RelG is a bacterial toxin of the RelE family, part of a toxin–antitoxin system, and it is the target for the nanobody followed here.

Target sequence: MAAYSIFLKESVRKDLESIPKSDLQRIMVRIGSLADDPRPTGCEKLSGQEKYRLRQGNYRIIYSIQDAELTIWVVKVGHRREVYRS

Starting nanobody: QVQLQESGGGLVQAGESLRLSCAASGGTFILYSMGWFRQAPGKEREFVASISFIGRTRYAMDFVKGRFTISRDNSKNTLYLQMNSLKPEDTAVYYCAADSHEYVGPSAENYDYWGQGTQVTVSS

Here is the predicted structure of the unmutated complex.
Amino acid sequence: MAAYSIFLKESVRKDLESIPKSDLQRIMVRIGSLADDPRPTGCEKLSGQEKYRLRQGNYRIIYSIQDAELTIWVVKVGHRREVYRS
Amino acid sequence: QVQLQESGGGLVQAGESLRLSCAASGGTFILYSMGWFRQAPGKEREFVASISFIGRTRYAMDFVKGRFTISRDNSKNTLYLQMNSLKPEDTAVYYCAADSHEYVGPSAENYDYWGQGTQVTVSS
């Protein structure tokens, strides 16, 4: 039974530090579940690359999957209303 | 910068149980992978157990499997080590450690932050 390793890009750690504690706890549980099921029901493959989007409440979790290395990189977490801020 | 403080060590008889705690402050605990190490006098610091920020555990083979349980309570910013069926060879200073960025294995070099240690002494 293979489980994936999960890494957080440094920019994502910054994103997560600004999130209210209760939302953060739920987001981290959802990210952790990817270790056993990297393509859960509700994930959406984004065009082009092996990148996926998963929702947790009002937040979006964007991650990549490297199946050969059993590795997931979380590359962005953002509130869905704030995703389009530049 | 996370700061770590161990507690719960002491003197116990062989066969007894002890629970170590590691309180974390100064950082966002849920984002850290955590580990326990120990060091007996005259010996190298050795890996005991780790728990990733997603809750996946790893234990040192051969010495602690089945007797020790690592756990964490993210609501209390605390890491635990439950030690059952203690033996005199478990006598050591036990250290809590944290890694800020990735799932970590048994190498002490991969941990960024360390506590001061708590002494566990097991008498026969």

The site of interest on RelG includes a strand running from Ser5 to Leu8, the loop just before it, and helical residues between Glu10 and Asp36. Both chains are numbered sequentially, so nanobody positions follow no antibody numbering scheme. All structures and effects on binding described here are computed, and none has been tested by experiment.

Each trial mutates the binder and is compared with the template, meaning the best design so far. The first template is the starting nanobody, which has no reliably modeled position on RelG.

Trial 1 changes all three binding loops, CDR1, CDR2 and CDR3, with p.Ile30Ser/p.Arg56Glu/p.Glu102Arg. None of the old residues has a known partner. The variant underperforms in silico. Trimming a hydrophobic side chain and reversing two charges leaves the binder without a dependable pose, so there are no contacts to explain the result.

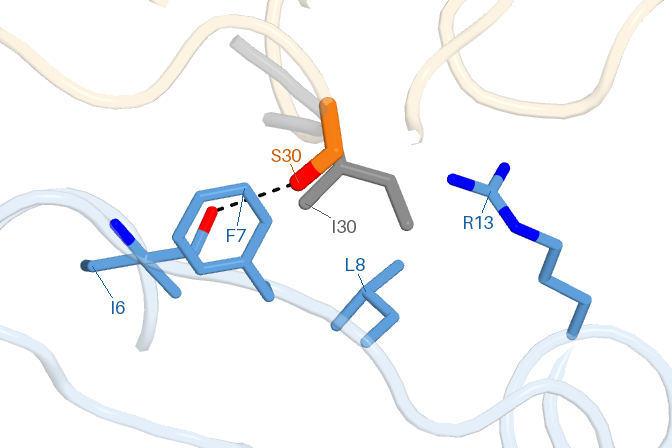
The p.Ile30Ser site near target Ile6, Phe7, Leu8 and Arg13, with the old binder laid onto the new pose; old side chains are gray, new ones orange and target residues blue. Only one of the repeated predictions is pictured each time, with dashes for its possible hydrogen bonds; the description keeps to bonds found in a majority of the models.

Trial 2, p.Phe53Asn, replaces an aromatic CDR2 residue, whose contacts are unknown, with a small polar amide. It ranks worse than the template. The placement remains uncertain, although the ring may supply nonpolar surface that asparagine lacks.

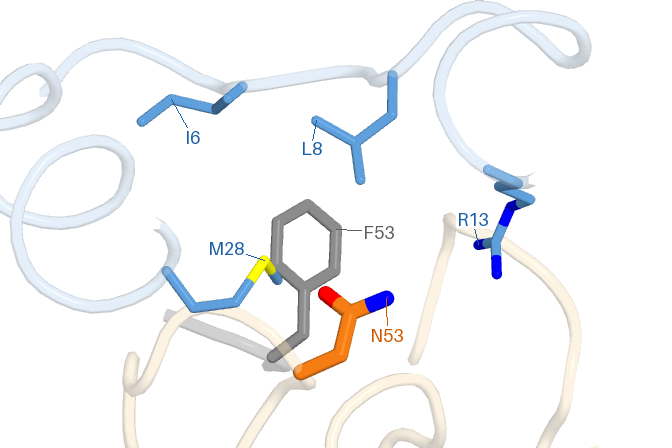
The p.Phe53Asn mutation beside target Ile6, Leu8, Arg13 and Met28.

Trial 3 tries p.Phe53Thr, putting a short, branched side chain with a hydroxyl in place of the same ring. This is predicted to diminish binding, and again no clear pose emerges. Together, the two substitutions suggest that a small polar residue is a poor substitute at binder position 53.

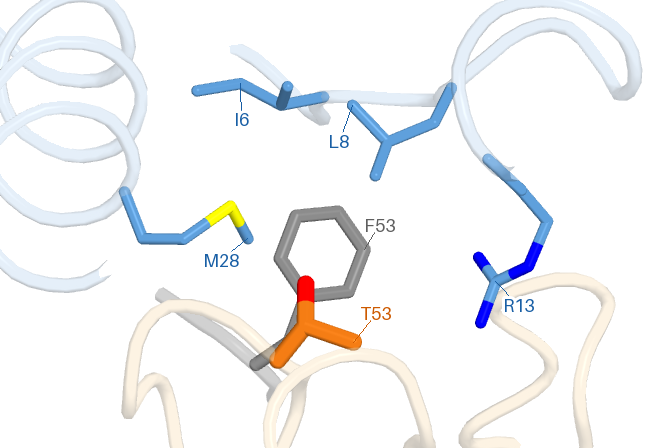
The p.Phe53Thr mutation with target Ile6, Leu8, Arg13 and Met28.

Trial 4, p.Ile30Ser/p.Arg56Gln/p.His101Ser, puts a neutral polar residue into each loop, at positions with no established contacts. The variant is expected to be a weaker binder. It cannot be placed with confidence, and the loss cannot be assigned to any one mutation.

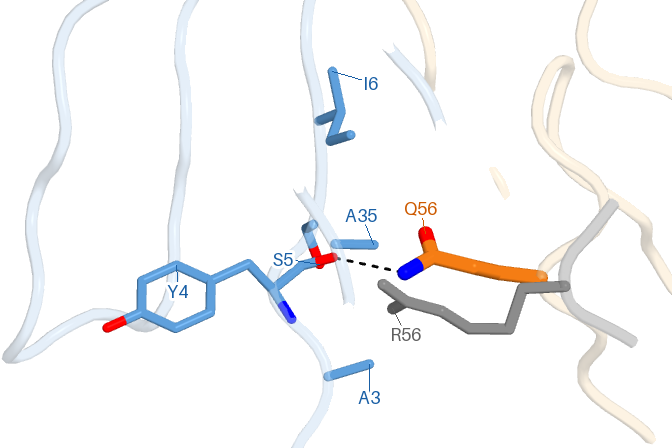
The p.Arg56Gln site beside target Ala3 to Ile6 and Ala35.

Trial 5, p.Phe53Tyr/p.Ser100Leu, adds a hydroxyl to the CDR2 ring and replaces a small CDR3 residue with a larger, nonpolar one. Neither old residue has a defined partner. The pair ranks worse, and with the complex still unresolved, the cause is unclear.

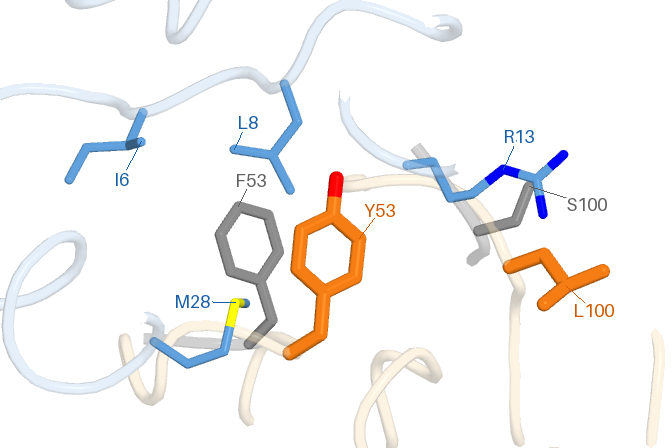
The p.Phe53Tyr/p.Ser100Leu mutations near target Ile6, Leu8, Arg13 and Met28.

Trial 6, p.Leu31Tyr, exchanges an aliphatic CDR1 residue, also without known contacts, for a bulkier aromatic one. It underperforms the template in silico. The ring may be harder to accommodate than leucine, but there is no trustworthy pose to confirm that.

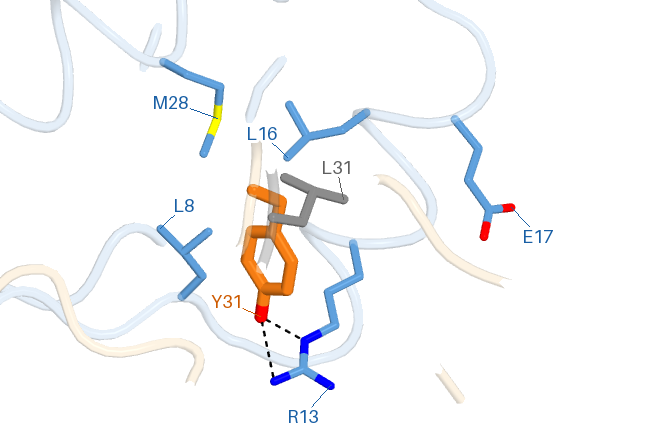
The p.Leu31Tyr mutation among target Leu8, Arg13, Leu16, Glu17 and Met28.

Trial 7, p.Glu102Leu, turns an acidic CDR3 residue with no assigned partner into a hydrophobic one. It is predicted to boost binding and becomes the template. The binder now has a credible pose, in which its Leu102 rests against target Leu8. Burying two aliphatic side chains against each other plausibly helps hold this particular arrangement.

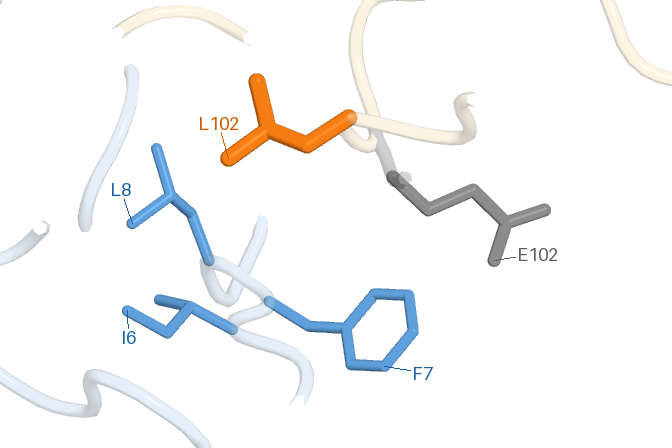
The p.Glu102Leu mutation next to target Ile6, Phe7 and Leu8.

Trial 8 tests p.Phe53Tyr alone on the new template, where binder Phe53 lies against target Met28 and Gly32. The variant ranks worse and loses the defined pose. A buried hydroxyl needs a hydrogen-bonding partner, and this arrangement may not offer one.

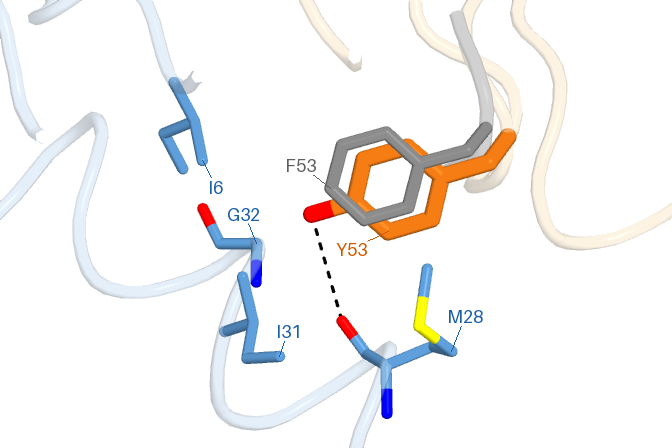
The p.Phe53Tyr mutation with target Ile6, Met28, Ile31 and Gly32.

Trial 9, p.Ser100Arg/p.Leu102Phe, enlarges two CDR3 residues. Binder Ser100 touches target Arg13 and makes a backbone hydrogen bond to it, while Leu102 contacts target Leu8. The prediction is for a weaker binder, with no reliable placement. An arginine beside target Arg13 could cause charge repulsion, and the phenylalanine could crowd the strand, but the trial does not separate these effects.

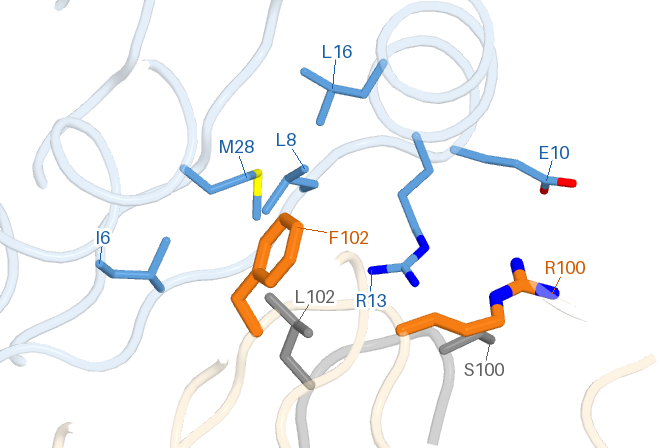
The p.Ser100Arg/p.Leu102Phe mutations near target Leu8, Glu10, Arg13 and Leu16.

Trial 10 is p.Leu31Phe/p.Leu102Val. Binder Leu31 nestles among target Arg13, Leu16 and Met28 and hydrogen-bonds to Arg13 through its backbone; Leu102 meets target Leu8. The variant underperforms in silico, and its pose becomes uncertain. Both replacements are hydrophobic, so shape is the likelier issue: phenylalanine may be too broad, or valine too short.

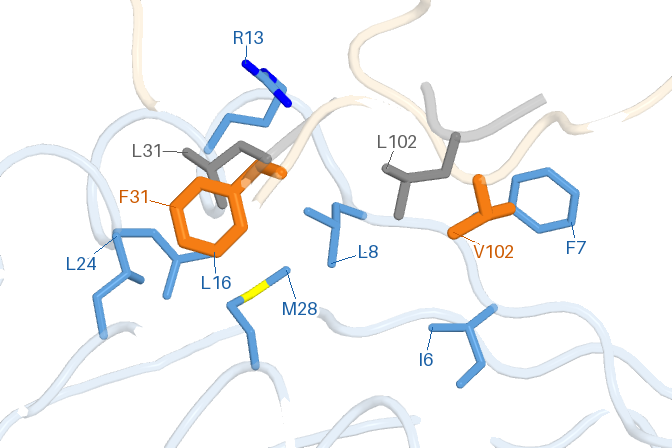
The p.Leu31Phe/p.Leu102Val variant laid onto the earlier design's pose, with target Leu8, Arg13, Leu16, Leu24 and Met28.

Trial 11, p.Tyr32Glu/p.Arg56Gly, alters two residues at the edge of the interface. Binder Tyr32 only grazes target Arg13, and Arg56 brushes target Ala3 and Ala35. The pair is predicted to diminish binding, and no stable placement is found. Such light contacts do not readily explain the loss; glycine may also loosen CDR2.

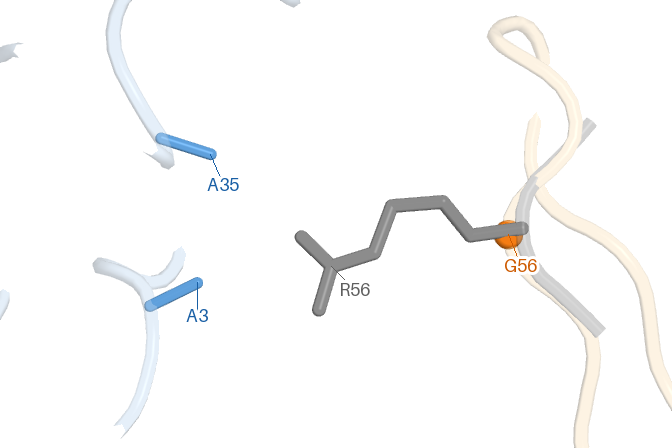
The p.Arg56Gly site near target Ala3 and Ala35, with the variant laid onto the earlier design's pose.

Trial 12, p.Ser52Thr/p.Ile54Gly, stays within CDR2. Binder Ser52 has no consistent contact with RelG, whereas Ile54 covers target Gly32. The variant ranks worse and cannot be docked convincingly. A glycine leaves a flat spot on a helix that a partner's side chain can fill, so removing the isoleucine may matter, though the threonine could contribute too.

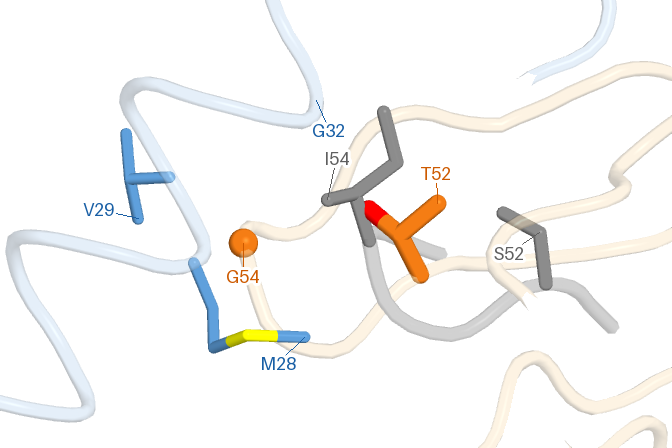
The p.Ser52Thr/p.Ile54Gly mutations beside target Met28, Val29 and Gly32.

Trial 13, p.His101Gly, removes a CDR3 side chain that makes only glancing contact with target Phe7 and Glu10. The result is expected to be a weaker binder, and the pose is no longer dependable. Little contact is given up, so added loop flexibility may be what hurts in this template.

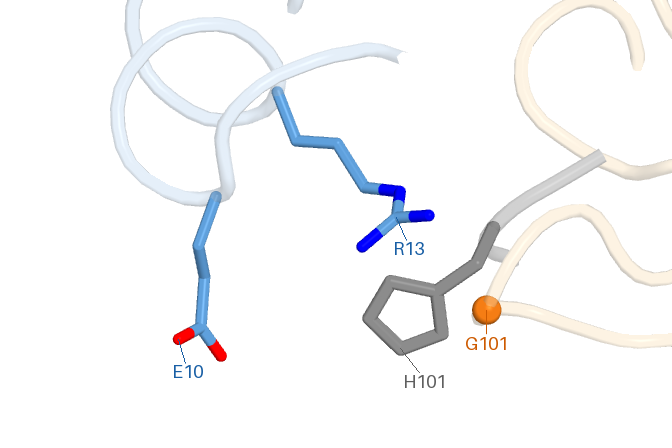
The p.His101Gly mutation near target Glu10 and Arg13.

Trial 14 combines p.Phe53Tyr/p.Asp99Ile/p.Leu102Glu, which returns position 102 to its starting residue. In the template, binder Phe53 sits on target Met28 and Gly32, Asp99 has no persistent partner, and Leu102 leans on target Leu8. The variant outperforms the template by a wide margin in silico, and all three mutations are carried forward.

The binder shifts on RelG. Its Tyr53 and Glu102 both hydrogen-bond to the backbone of target Ile6, and Tyr53 also presses against target Leu8 and Met28. Binder Ile54 gains contact with target Ile6, while framework residues Ser75 and Asn77 form hydrogen bonds with target Lys21. Binder Ile99 has no steady contact, so any effect it has may come through loop shape. No mutation can take sole credit, but the shift may explain why a tyrosine that was unfavorable in trial 8 is accommodated here: it now has a polar partner.

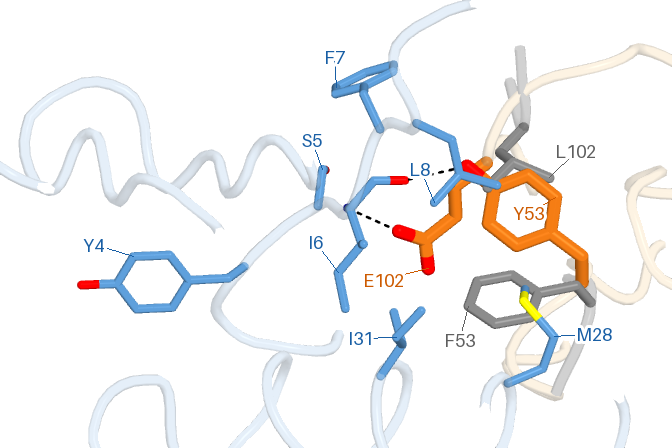
The p.Phe53Tyr/p.Leu102Glu mutations with target Tyr4 to Leu8, Met28 and Ile31.

Trial 15 is p.Ile30Leu/p.Leu31Gln/p.Tyr53Glu. Binder Ile30 lies along target Leu24, Gln25 and Met28. Leu31 contacts target Leu16 and Met28, with a backbone hydrogen bond to Arg13, and Tyr53 links the target's Ile6 backbone with Leu8 and Met28. The variant ranks far worse, with no credible pose. All three old residues converge on target Met28, and bringing an amide and a charge to that oily surface is probably costly.

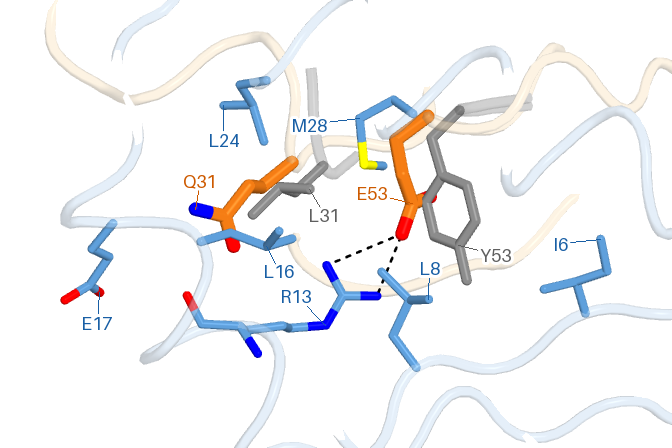
The p.Leu31Gln/p.Tyr53Glu mutations among target Ile6, Leu8, Arg13, Leu16, Leu24 and Met28.

Trial 16, p.Ile54Thr/p.Ser100Leu, changes a binder isoleucine that touches target Ile6 and Gly32 and a serine with a backbone hydrogen bond to target Arg13. It is predicted to diminish binding sharply, and the placement becomes unreliable. Threonine offers less nonpolar surface, while leucine could keep the backbone bond in principle but may be too bulky for the space. Either could be responsible.

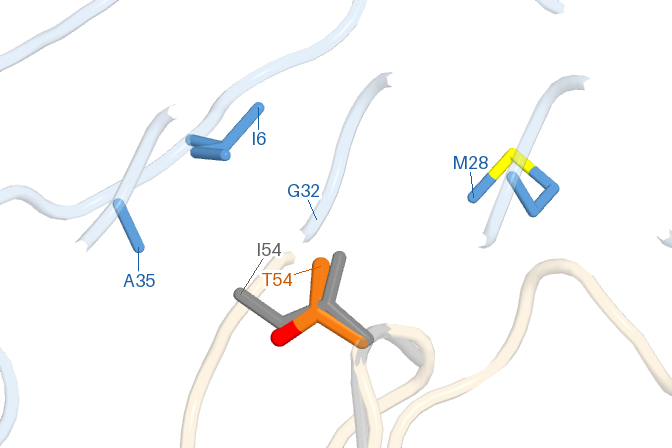
The p.Ile54Thr site with target Ile6, Met28, Gly32 and Ala35, the variant laid onto the earlier design's pose.

Trial 17 pairs p.Arg56Lys/p.His101Gly. Binder Arg56 hydrogen-bonds to the backbone of target Tyr4, and His101 has no regular contact in this template. The variant is expected to be a much stronger binder and takes over as the template.

The pose moves again. Binder Lys56 forms a salt bridge with target Asp36, and Gly101 lightly touches target Ile6 and Leu8. Binder Tyr53 trades its hydrogen bond to the target's Ile6 for bonds to the backbone of Met28 and Gly32, and Ile99 comes to rest on target Phe7. In CDR1, Ile30 loses its contact with target Met28, and Leu31 its hydrogen bond to Arg13. The charge pair is a plausible source of the gain, and glycine may let CDR3 settle against the strand. Since the same glycine ranked worse in trial 13, its effect seems to depend on its neighbors.

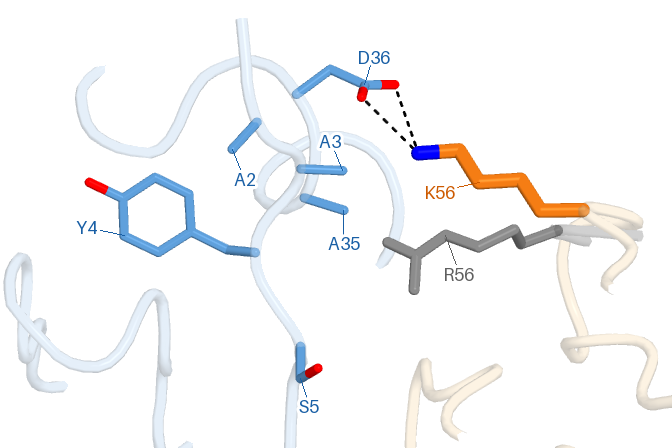
The p.Arg56Lys mutation near target Ala2 to Ser5, Ala35 and Asp36.

Trial 18, p.Ser100Ile/p.Tyr103Arg, revisits CDR3, where binder Ser100 fits against target Leu8 and Arg13 and Tyr103 contacts target Phe7. The variant underperforms badly in silico and has no settled pose. Isoleucine may overfill the serine's space, and arginine replaces an aromatic partner for target Phe7 with a flexible, charged one.

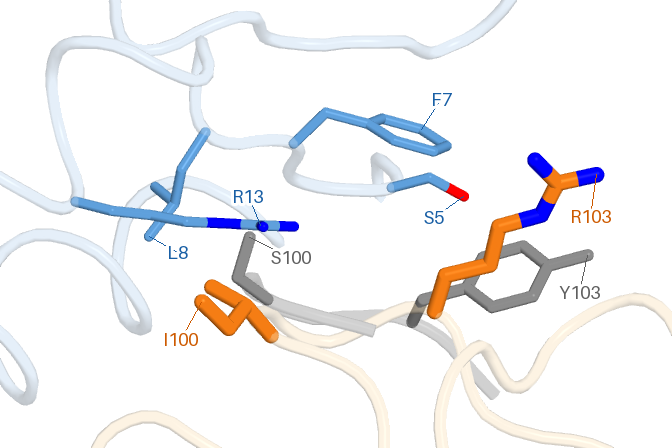
The p.Ser100Ile/p.Tyr103Arg mutations beside target Ser5, Phe7, Leu8 and Arg13.

Trial 19, p.Lys56Tyr/p.Ser100Gly, replaces the binder lysine paired with target Asp36 and the serine lying against target Leu8 and Arg13. It ranks far worse, although a pose survives. Binder Tyr56 touches target Asp36 and hydrogen-bonds to it, while Gly100 only skims target Ile6, Phe7 and Leu8. A neutral hydrogen bond may be a poor substitute for the salt bridge, and glycine gives up the serine's packing; both could contribute.

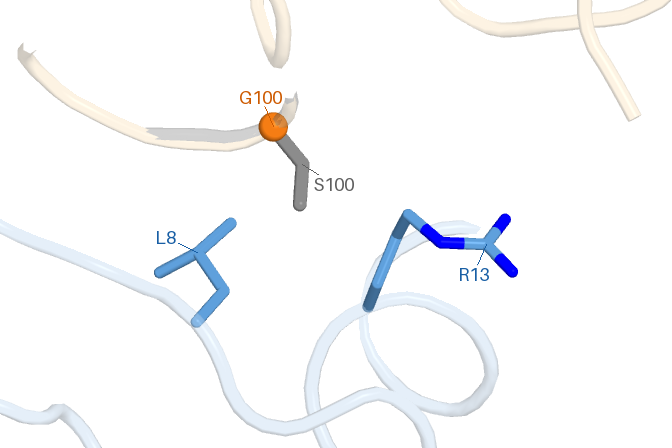
The p.Ser100Gly site with target Leu8 and Arg13.

The best design overall is the one from trial 17, which differs from the start by p.Phe53Tyr/p.Arg56Lys/p.Asp99Ile/p.His101Gly. It ranks far better than the starting nanobody, and its interface is modeled with confidence.

Final sequence: QVQLQESGGGLVQAGESLRLSCAASGGTFILYSMGWFRQAPGKEREFVASISYIGKTRYAMDFVKGRFTISRDNSKNTLYLQMNSLKPEDTAVYYCAAISGEYVGPSAENYDYWGQGTQVTVSS

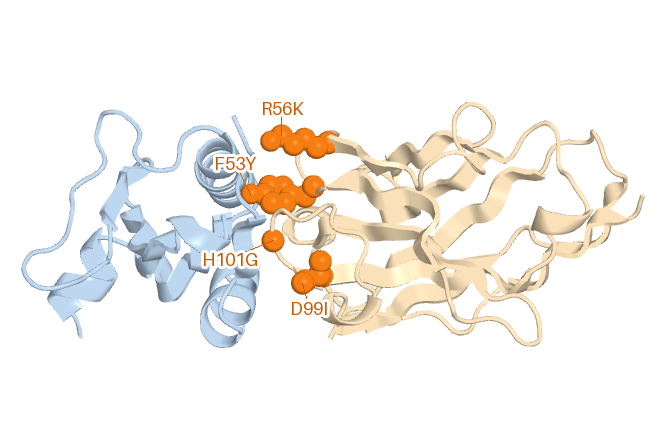
The whole final complex, with the target in pale blue, the binder in pale orange and the side chains that differ from the start as orange spheres.

The predictions favor a binder that covers both RelG's nonpolar helical surface and its neighboring strand, with a positive charge at the rim. In CDR1, that means aliphatic side chains: Ile30 against target Leu24 and Gln25, and Leu31 against target Leu16, Leu24 and Met28, with binder Tyr32 resting on target Arg13. In CDR2, the favored residues are a tyrosine at 53 that packs and hydrogen-bonds at target Met28 and Gly32, a hydrophobic Ile54 over that same glycine, and Lys56 opposite target Asp36.

In CDR3, the models favor hydrophobic Ile99 and aromatic Tyr103 against target Phe7, a small serine at 100 beside target Leu8 and Arg13, and glycine at 101. Binder Glu102 lies against target Ile6 and pairs with it backbone to backbone, a bond that does not itself require an acidic side chain.

The predictions argue against aromatic or polar residues at binder position 31, losing the ring at 53 or 103, shrinking 54, removing the positive charge at 56, and either enlarging or removing the side chain at 100. Most of these were tried only in combination, so they are cautions about individual positions and remain unproven. Context matters as well: the binder's Tyr53 and Gly101 each rank worse when introduced alone into an earlier template, yet both belong to the design that the predictions favor most.